# Fitting a minibinder to the surface of Cas2

Let's begin with the surface our binder covered: the start of a helix, neighbouring strands bearing aromatic side chains, and an arginine-rich loop near the N-terminus. That patch belonged to our target, the bacterial CRISPR-associated endoribonuclease Cas2.

The target sequence: MRRRWNNIIVSYDIHDSKRLQKVGKVMKDYGERVLYSVFECRLSSAEFARMKDRIDEVIDHMEDSVRFYFVCDKCVKNVLVSGQGSGFLEESNVIIA

The starting minibinder, 81 residues long: SLIAAIKKFEDDMDALALKLMKQGLSDDQVMRKVIAEGLRVEKEMQAEFGLTSAKKQAELHFIIQGAFNMTRGMVEDLSNQ

Structure prediction before any mutation:
């Protein structure tokens, strides 16, 4: 009924393997990995701020890049996937066995 | 802390919106008043937390826009019932 989150896509390019692993560990607390360096999140603004703080503590601000995309509710429904995966934070469908 | 203040901001905007809806204001009137009050509070947060650079201020503003979006969603959902 009442919405308590924003839809957020996080995409990153980290230039050190140890920092890359640390960023991935932070992101697992906040969202679902959809590509090697791309996560989809539903976060309140306070949760986003905490996630961003944790990311900023880990990355090298001279070498690394992180992008945060706010995606409106109507837009998030229009995700098309080629290959493996499902739409924005959809529950996985049962894989045909 | 700034994160605690953001959490309070979210809750305060929702509470203000609910109060204004009970007074019979339209969704548009509610959100105009919420945004006006929220932008005032944003300035206070900038001063309280020493956010003096344009970059830091823009980061807070981005976060605050997210809070307005959450409140707008609530107002729209409740109006459609």
């Amino acid at each position: 009924m009442r919405r308590r989150w924003n839809n957020i896509i996080v995409s990153y390019d980290i230039h050190d393997s140890k920092r890359l692993q640390k960023v991935g560990k932070v992101m697992k607390d906040y969202g679902e990995r959809v590509l090697y360096s791309v996560f989809e999140c539903r976060l309140s603004s306070a949760e986003f701020a905490r996630m961003k703080d944790r990311i900023d503590e880990v990355i090298d601000h001279m070498e690394d890049s992180v992008r945060f995309y706010f995606v409106c509710d109507k837009c998030v429904k229009n995700v098309l996937v080629s290959g493996q995966g499902s739409g924005f934070l959809e529950e996985s469908n049962v894989i045909i066995a | 802390s700034l994160i605690a203040a953001i959490k309070k901001f979210e809750d305060d905007m929702d509470a203000l919106a609910l109060k204004l809806m009970k007074q019979g204001l339209s969704d548009d009137q509610v959100m105009r008043k919420v945004i006006a009050e929220g932008l005032r509070v944003e300035k206070e947060m900038q001063a309280e937390f020493g956010l003096t650079s344009a970059k830091k201020q823009a980061e807070l503003h981005f976060i605050i826009q997210g809070a307005f979006n959450m409140t707008r969603g609530m107002v729209e959902d409740l109006s459609n019932q």

None of these binders was ever made or assayed; structures and outcomes alike were computed.

The binder met Cas2 with its first and third helices. Its isoleucines lay along the target helix around S45 and A49, its F62 rested against target F48 and F70, and its acidic residues faced target R2, R4 and K52. Each candidate was built from, and compared with, the best design up to that point, which I'll call the template.

## 1. A54P/G73R

After A54P/G73R, the binder was predicted to bind tighter. Both positions sat in the third helix, and neither had held a lasting contact with Cas2. P54 still held none, but the binder's new R73 lay against target R3 and W5, hydrogen-bonded to their backbones and formed a salt bridge with the target's D73. It also came close to the positive charge of target R3, which gained a salt bridge to binder D77.

The arginine's reach seemed the likelier explanation, though this candidate could not separate the substitutions. Both entered the template.

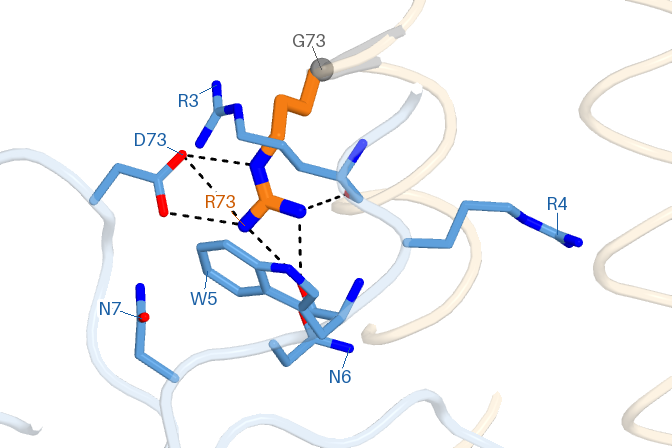
G73R beside target R3, W5 and D73, with the old side chain in gray, the new one in orange and the target's residues in blue. Here and below, any dashes link polar atoms that lie close in one sampled model; the description keeps to bonds found in a majority of the models.

## 2. R73D/M74Q

R73D/M74Q was predicted to be a severe setback. In the template, binder R73 had bridged to target D73 while M74 leaned on target R2. The candidate could not be placed reliably on Cas2, so there were no new contacts to read. An aspartate facing the target's aspartate could well have been repelled, but with M74 changed too, that remained an inference. The template stood.

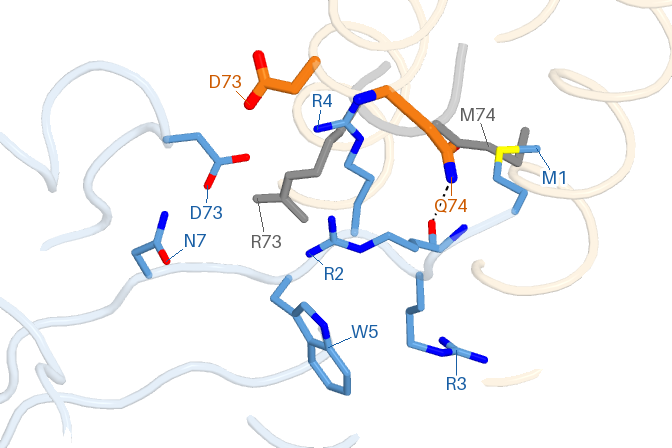
R73D/M74Q with target R2, R3, W5 and D73.

## 3. D11E

For D11E, the prediction was that binding went down. D11, on the binder's first helix, had formed a salt bridge with target R4. Glutamate kept the charge but found no stable partner, and binder R73 also stopped resting against target W5. The extra methylene probably carried the carboxylate out of position, a reminder that a salt bridge depends on geometry as well as charge. D11 stayed.

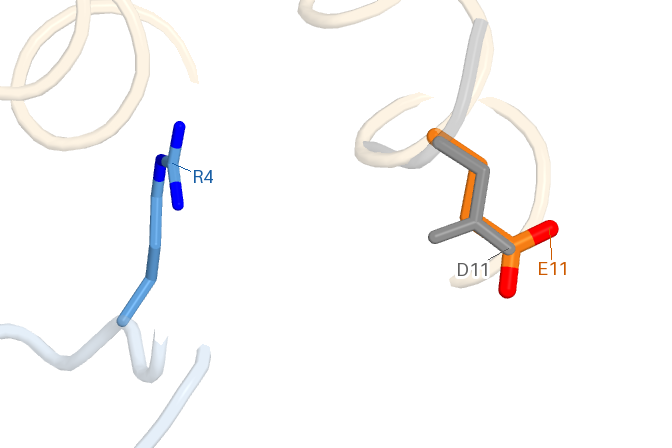
D11E next to target R4.

## 4. I63N

With I63N in the binder, affinity was expected to fall sharply. From the third helix, I63 had nestled against target S45 and F48, with a backbone hydrogen bond to S45. No trustworthy bound arrangement emerged for the asparagine version. Although similar in size, a polar amide was presumably a poor replacement for hydrocarbon beside an aromatic ring. The template kept its isoleucine.

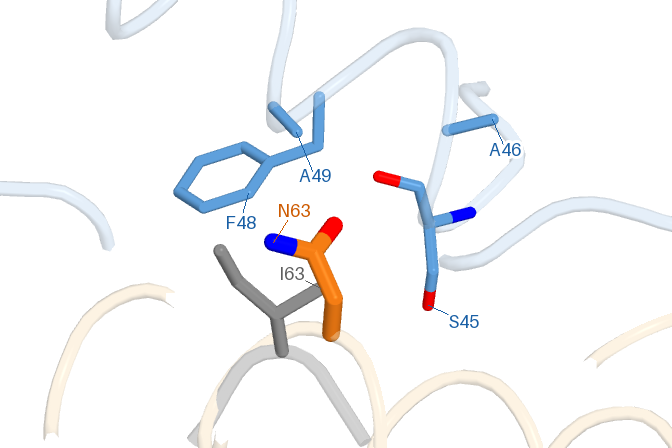
I63N overlaid on the template's pose, near target S45, F48 and A49.

## 5. M74L

After M74L, the binder was predicted to bind much as before. The methionine, late in the third helix, had touched target R2, whereas leucine made no persistent contact. That suggested the contact with R2 had been worth little. The substitution was not carried forward.

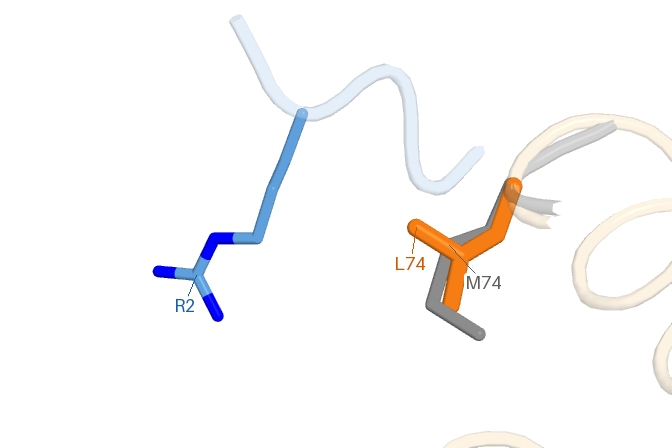
M74L beside target R2.

## 6. A36K

A36K was modelled as a wash. This position lay on the binder's second helix, away from Cas2, and neither alanine nor lysine engaged the target. Binder R73 did lose its packing against target W5, for no reason evident from the contacts and at no apparent cost. The template was unchanged.

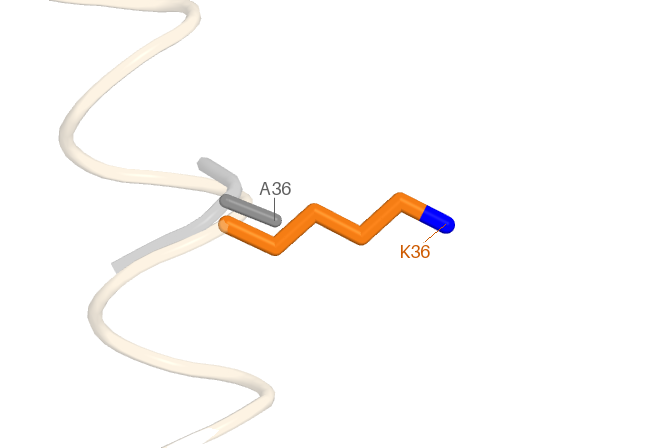
A36K, with no target residue near enough to be drawn.

## 7. D14W

The call for D14W was that predicted binding dropped steeply. D14, on the first helix, had formed salt bridges with target R2 and R4. Tryptophan removed the charge and put a bulky ring in its place, and the candidate's position on Cas2 became uncertain. Either lost attraction or crowding could have been responsible. D14 remained.

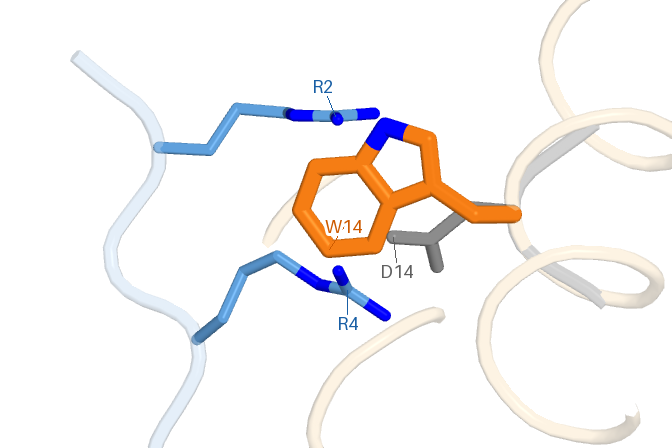
D14W laid onto the template's pose, with target R2 and R4.

## 8. E10I

Once the binder carried E10I, its computed affinity fell a long way. E10, also on the first helix, had made a backbone hydrogen bond to target R4, lain against target S45 and hydrogen-bonded to the backbone of S45 and A46.

Now, the first turn of a helix exposes backbone NH groups, and a carboxylate is well suited to capping them. An isoleucine side chain cannot do that, which may be why this candidate settled into no convincing complex. The template kept E10.

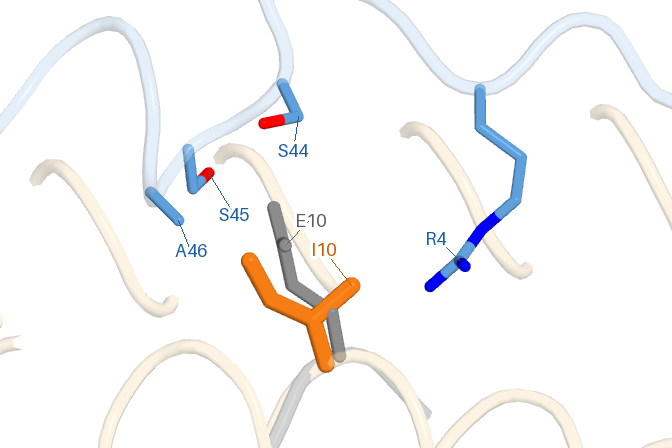
E10I superimposed on the template's pose, beside target R4, S45 and A46.

## 9. I3W/G66Y

After I3W/G66Y, the binder was expected to bind far more loosely. I3, near the start of the first helix, had covered target A49 and R50, while G66, in the third, had made a backbone hydrogen bond to target N6. Large aromatic rings might have propped the surfaces apart, but without a dependable bound structure, or either substitution alone, neither could be singled out. Both were dropped.

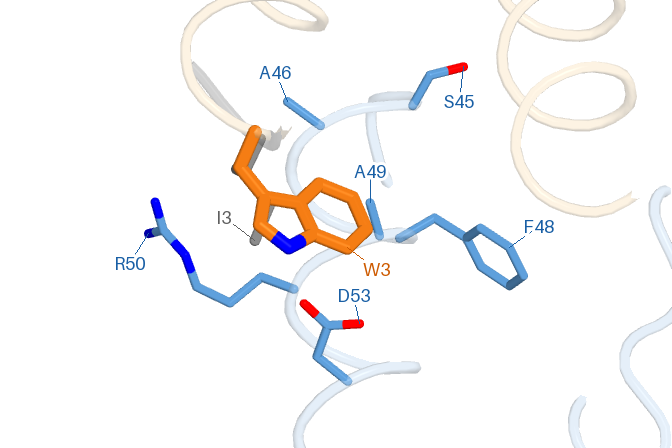
I3W placed on the template's pose, near target A49, R50 and D53.

## 10. M74E

M74E was predicted to make little difference. Like methionine, the glutamate lay against target R2, and it added a salt bridge there. You might expect that to help, but an exposed ion pair often barely repays the cost of shedding water. With methionine, leucine and glutamate all faring alike, binder position 74 looked peripheral. M74 stayed.

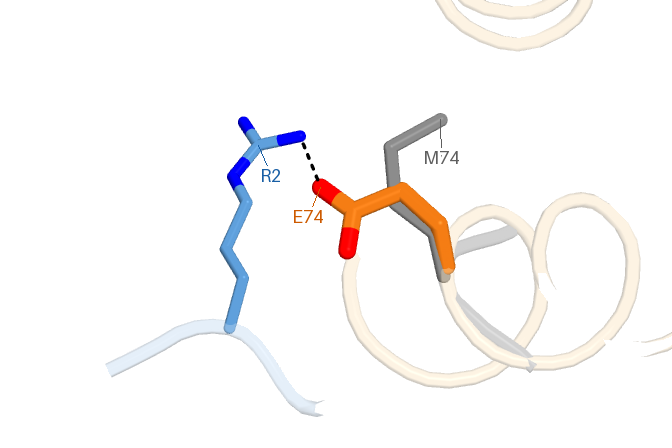
M74E alongside target R2.

## 11. E59G

For E59G, the computed verdict was weaker binding. E59, on the third helix, had rested against target K52 and paired with its charge. Glycine lost both interactions, and a new contact between binder F62 and target F68 did not make up the difference. Glycine's flexibility may also have loosened the helix. The template held.

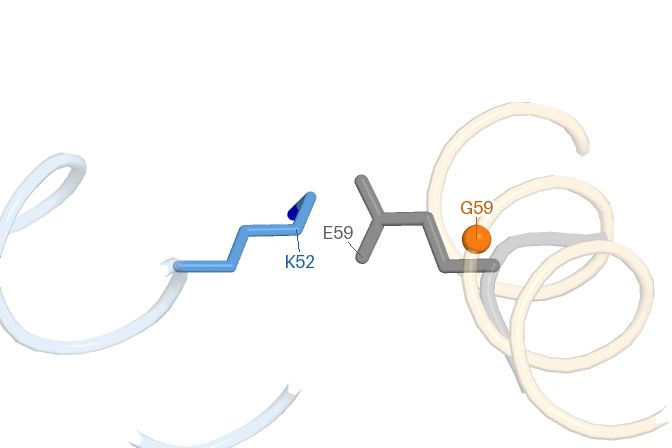
E59G opposite target K52.

## 12. I6H

With I6H in place, the binder's affinity was predicted to fall heavily. On the first helix, I6 had fitted against target S45 and A46, whereas histidine touched A46 and A49. Binder E10 gained a hydrogen bond to target S45, but binder I63 and A67 lost their backbone hydrogen bonds to it. The wider, more polar ring apparently disturbed how the third helix sat around that serine. I6 was retained.

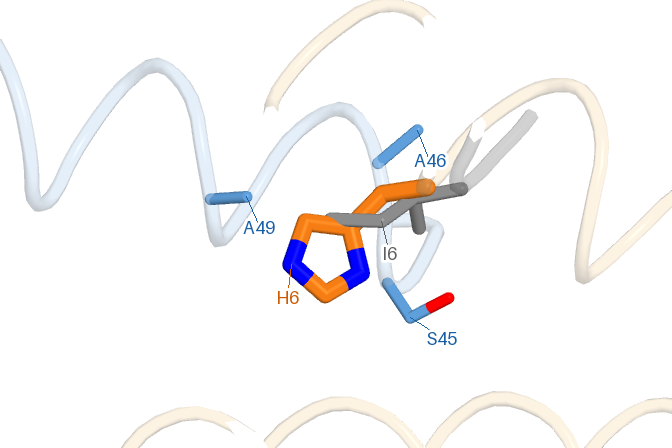
I6H among target S45, A46 and A49.

## 13. M70E

After M70E, the modelled binder held on more tightly. M70, in the third helix, had lain across target R4, W5 and S44. Glutamate still touched R4 and S44, and it added hydrogen bonds to target N6 and the backbone of target S45.

The surroundings shifted too. Binder E10 traded its packing against target S45 for packing and a salt bridge with target R4, while the hydrogen bonds from binder G66 to target N6 and from binder R73 to target R3 disappeared. My reading is that the carboxylate satisfied polar groups that methionine could only cover. E70 joined the template.

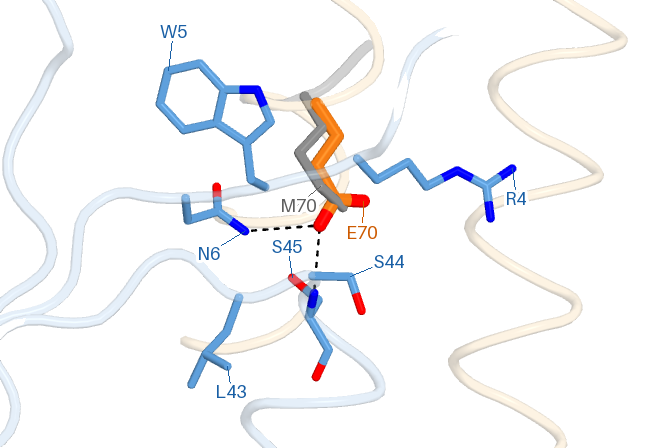
M70E with target R4, W5, N6, S44 and S45.

## 14. K7E

K7E was predicted to be an improvement. The lysine, on the first helix, had put a positive charge close to target R4. Glutamate settled against target A46 and formed no salt bridge of its own. The gain therefore plausibly came from relieving repulsion beside a basic patch, perhaps helped by the new packing. This candidate became the template.

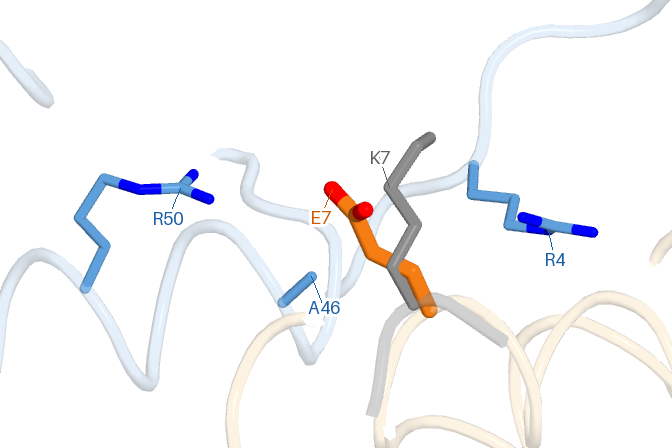
K7E near target R4, A46 and R50.

## 15. E70M/R73G

The call for E70M/R73G, which restored the starting residues at both positions, was a large drop in predicted binding. Methionine spread over target R4, W5, N6 and S44 but lacked the glutamate's hydrogen bonds, and glycine gave up the arginine's hold on target W5 and D73.

Binder E10 shifted its contacts from target R4 toward S45 and A46, binder D14 lost its salt bridge to R4, and binder G66 regained its bond to target N6. Together, E70 and R73 seemed to support a wider polar network, and both stayed.

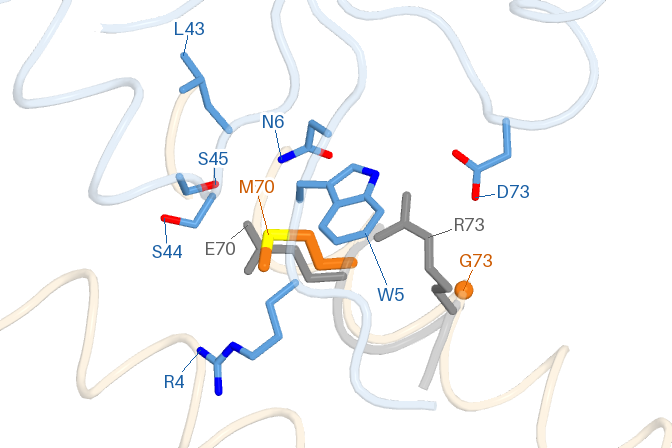
E70M/R73G with target R4, W5, N6, S45 and D73.

## 16. R73A

With the binder carrying R73A, affinity was expected to fall. Alanine only grazed target R4, leaving behind the arginine's packing and hydrogen bond with target W5 and its salt bridge to target D73. Binder E70 gained a hydrogen bond to target S45, but binder E10 lost its salt bridge to R4. Because position 73 changed alone here, the arginine could be credited in its own right, probably for both reach and charge. It was kept.

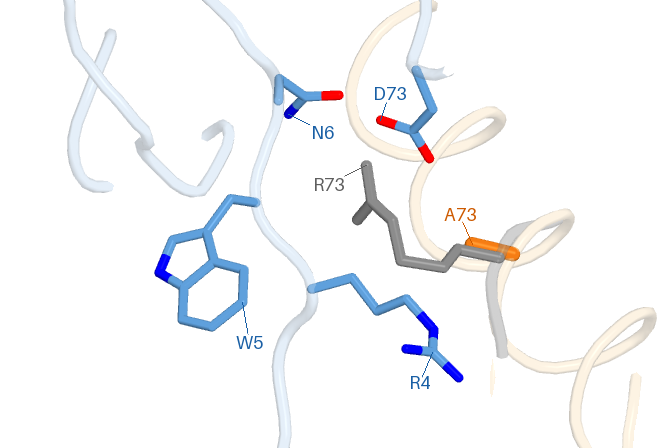
R73A beside target R4, W5 and D73.

## 17. I6W/I63V

After I6W/I63V, the binder was predicted to bind much more weakly. The isoleucines had flanked target S45, with I6 also touching target A46 and I63 touching target F48 and A49. The candidate found no well-defined seat on Cas2. Tryptophan may have overfilled one side, or valine underfilled the other, but their effects could not be separated. Neither was adopted.

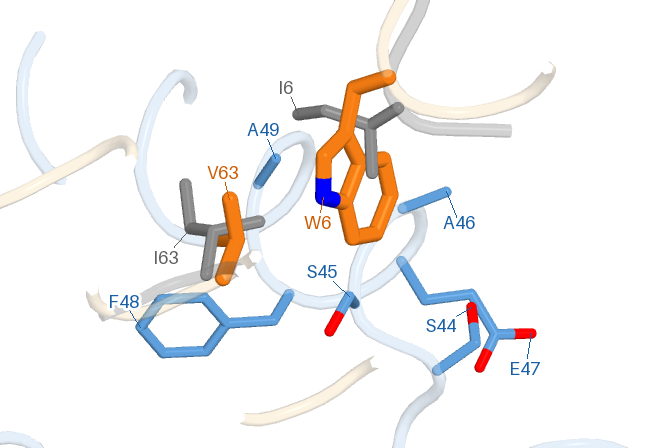
I6W/I63V overlaid on the template's pose, around target S45, A46, F48 and A49.

## What Cas2 asked of a binder

The best design overall carried K7E/A54P/M70E/G73R. It was predicted to bind far better than the starting binder, and its interface was modelled with confidence.

Its sequence: SLIAAIEKFEDDMDALALKLMKQGLSDDQVMRKVIAEGLRVEKEMQAEFGLTSPKKQAELHFIIQGAFNETRRMVEDLSNQ

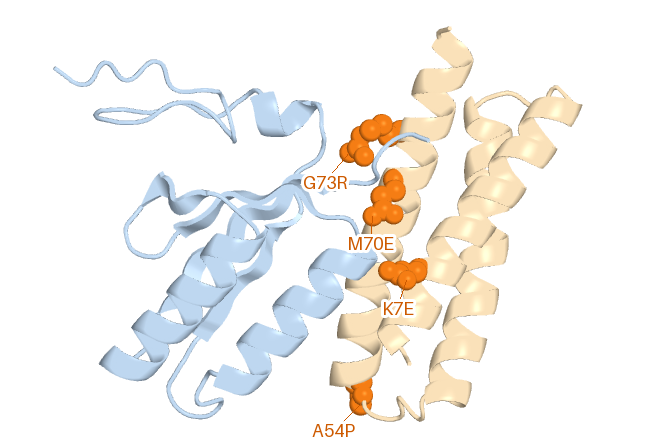
The whole final complex, with Cas2 in pale blue, the binder in pale orange and the side chains changed by K7E/A54P/M70E/G73R as orange spheres.

So what should you take away? Against the target helix, the predictions favored aliphatic side chains, particularly isoleucine at binder positions 6 and 63. Binder I3 extended that contact and binder F62 met the target's phenylalanines, though neither was varied alone.

Around this core, they favored well-placed acids on the binder: E10 and E70 at the backbone of target S45, D11 and D14 joining E10 at target R4, E7 in place of a nearby lysine, and E59 opposite target K52. Positive charge was favored at binder position 73, where arginine reached the target's W5 and D73. Binder positions 36 and 74 were indifferent to the single substitutions tried, and P54 was never assessed alone.

The predictions argued against polar or bulky replacements for the core isoleucines, against a lysine beside target R4, and against removing the binder's interface acids or R73. Even lengthening binder D11 by one carbon lowered predicted binding, so on this surface a side chain needed suitable reach as well as suitable charge.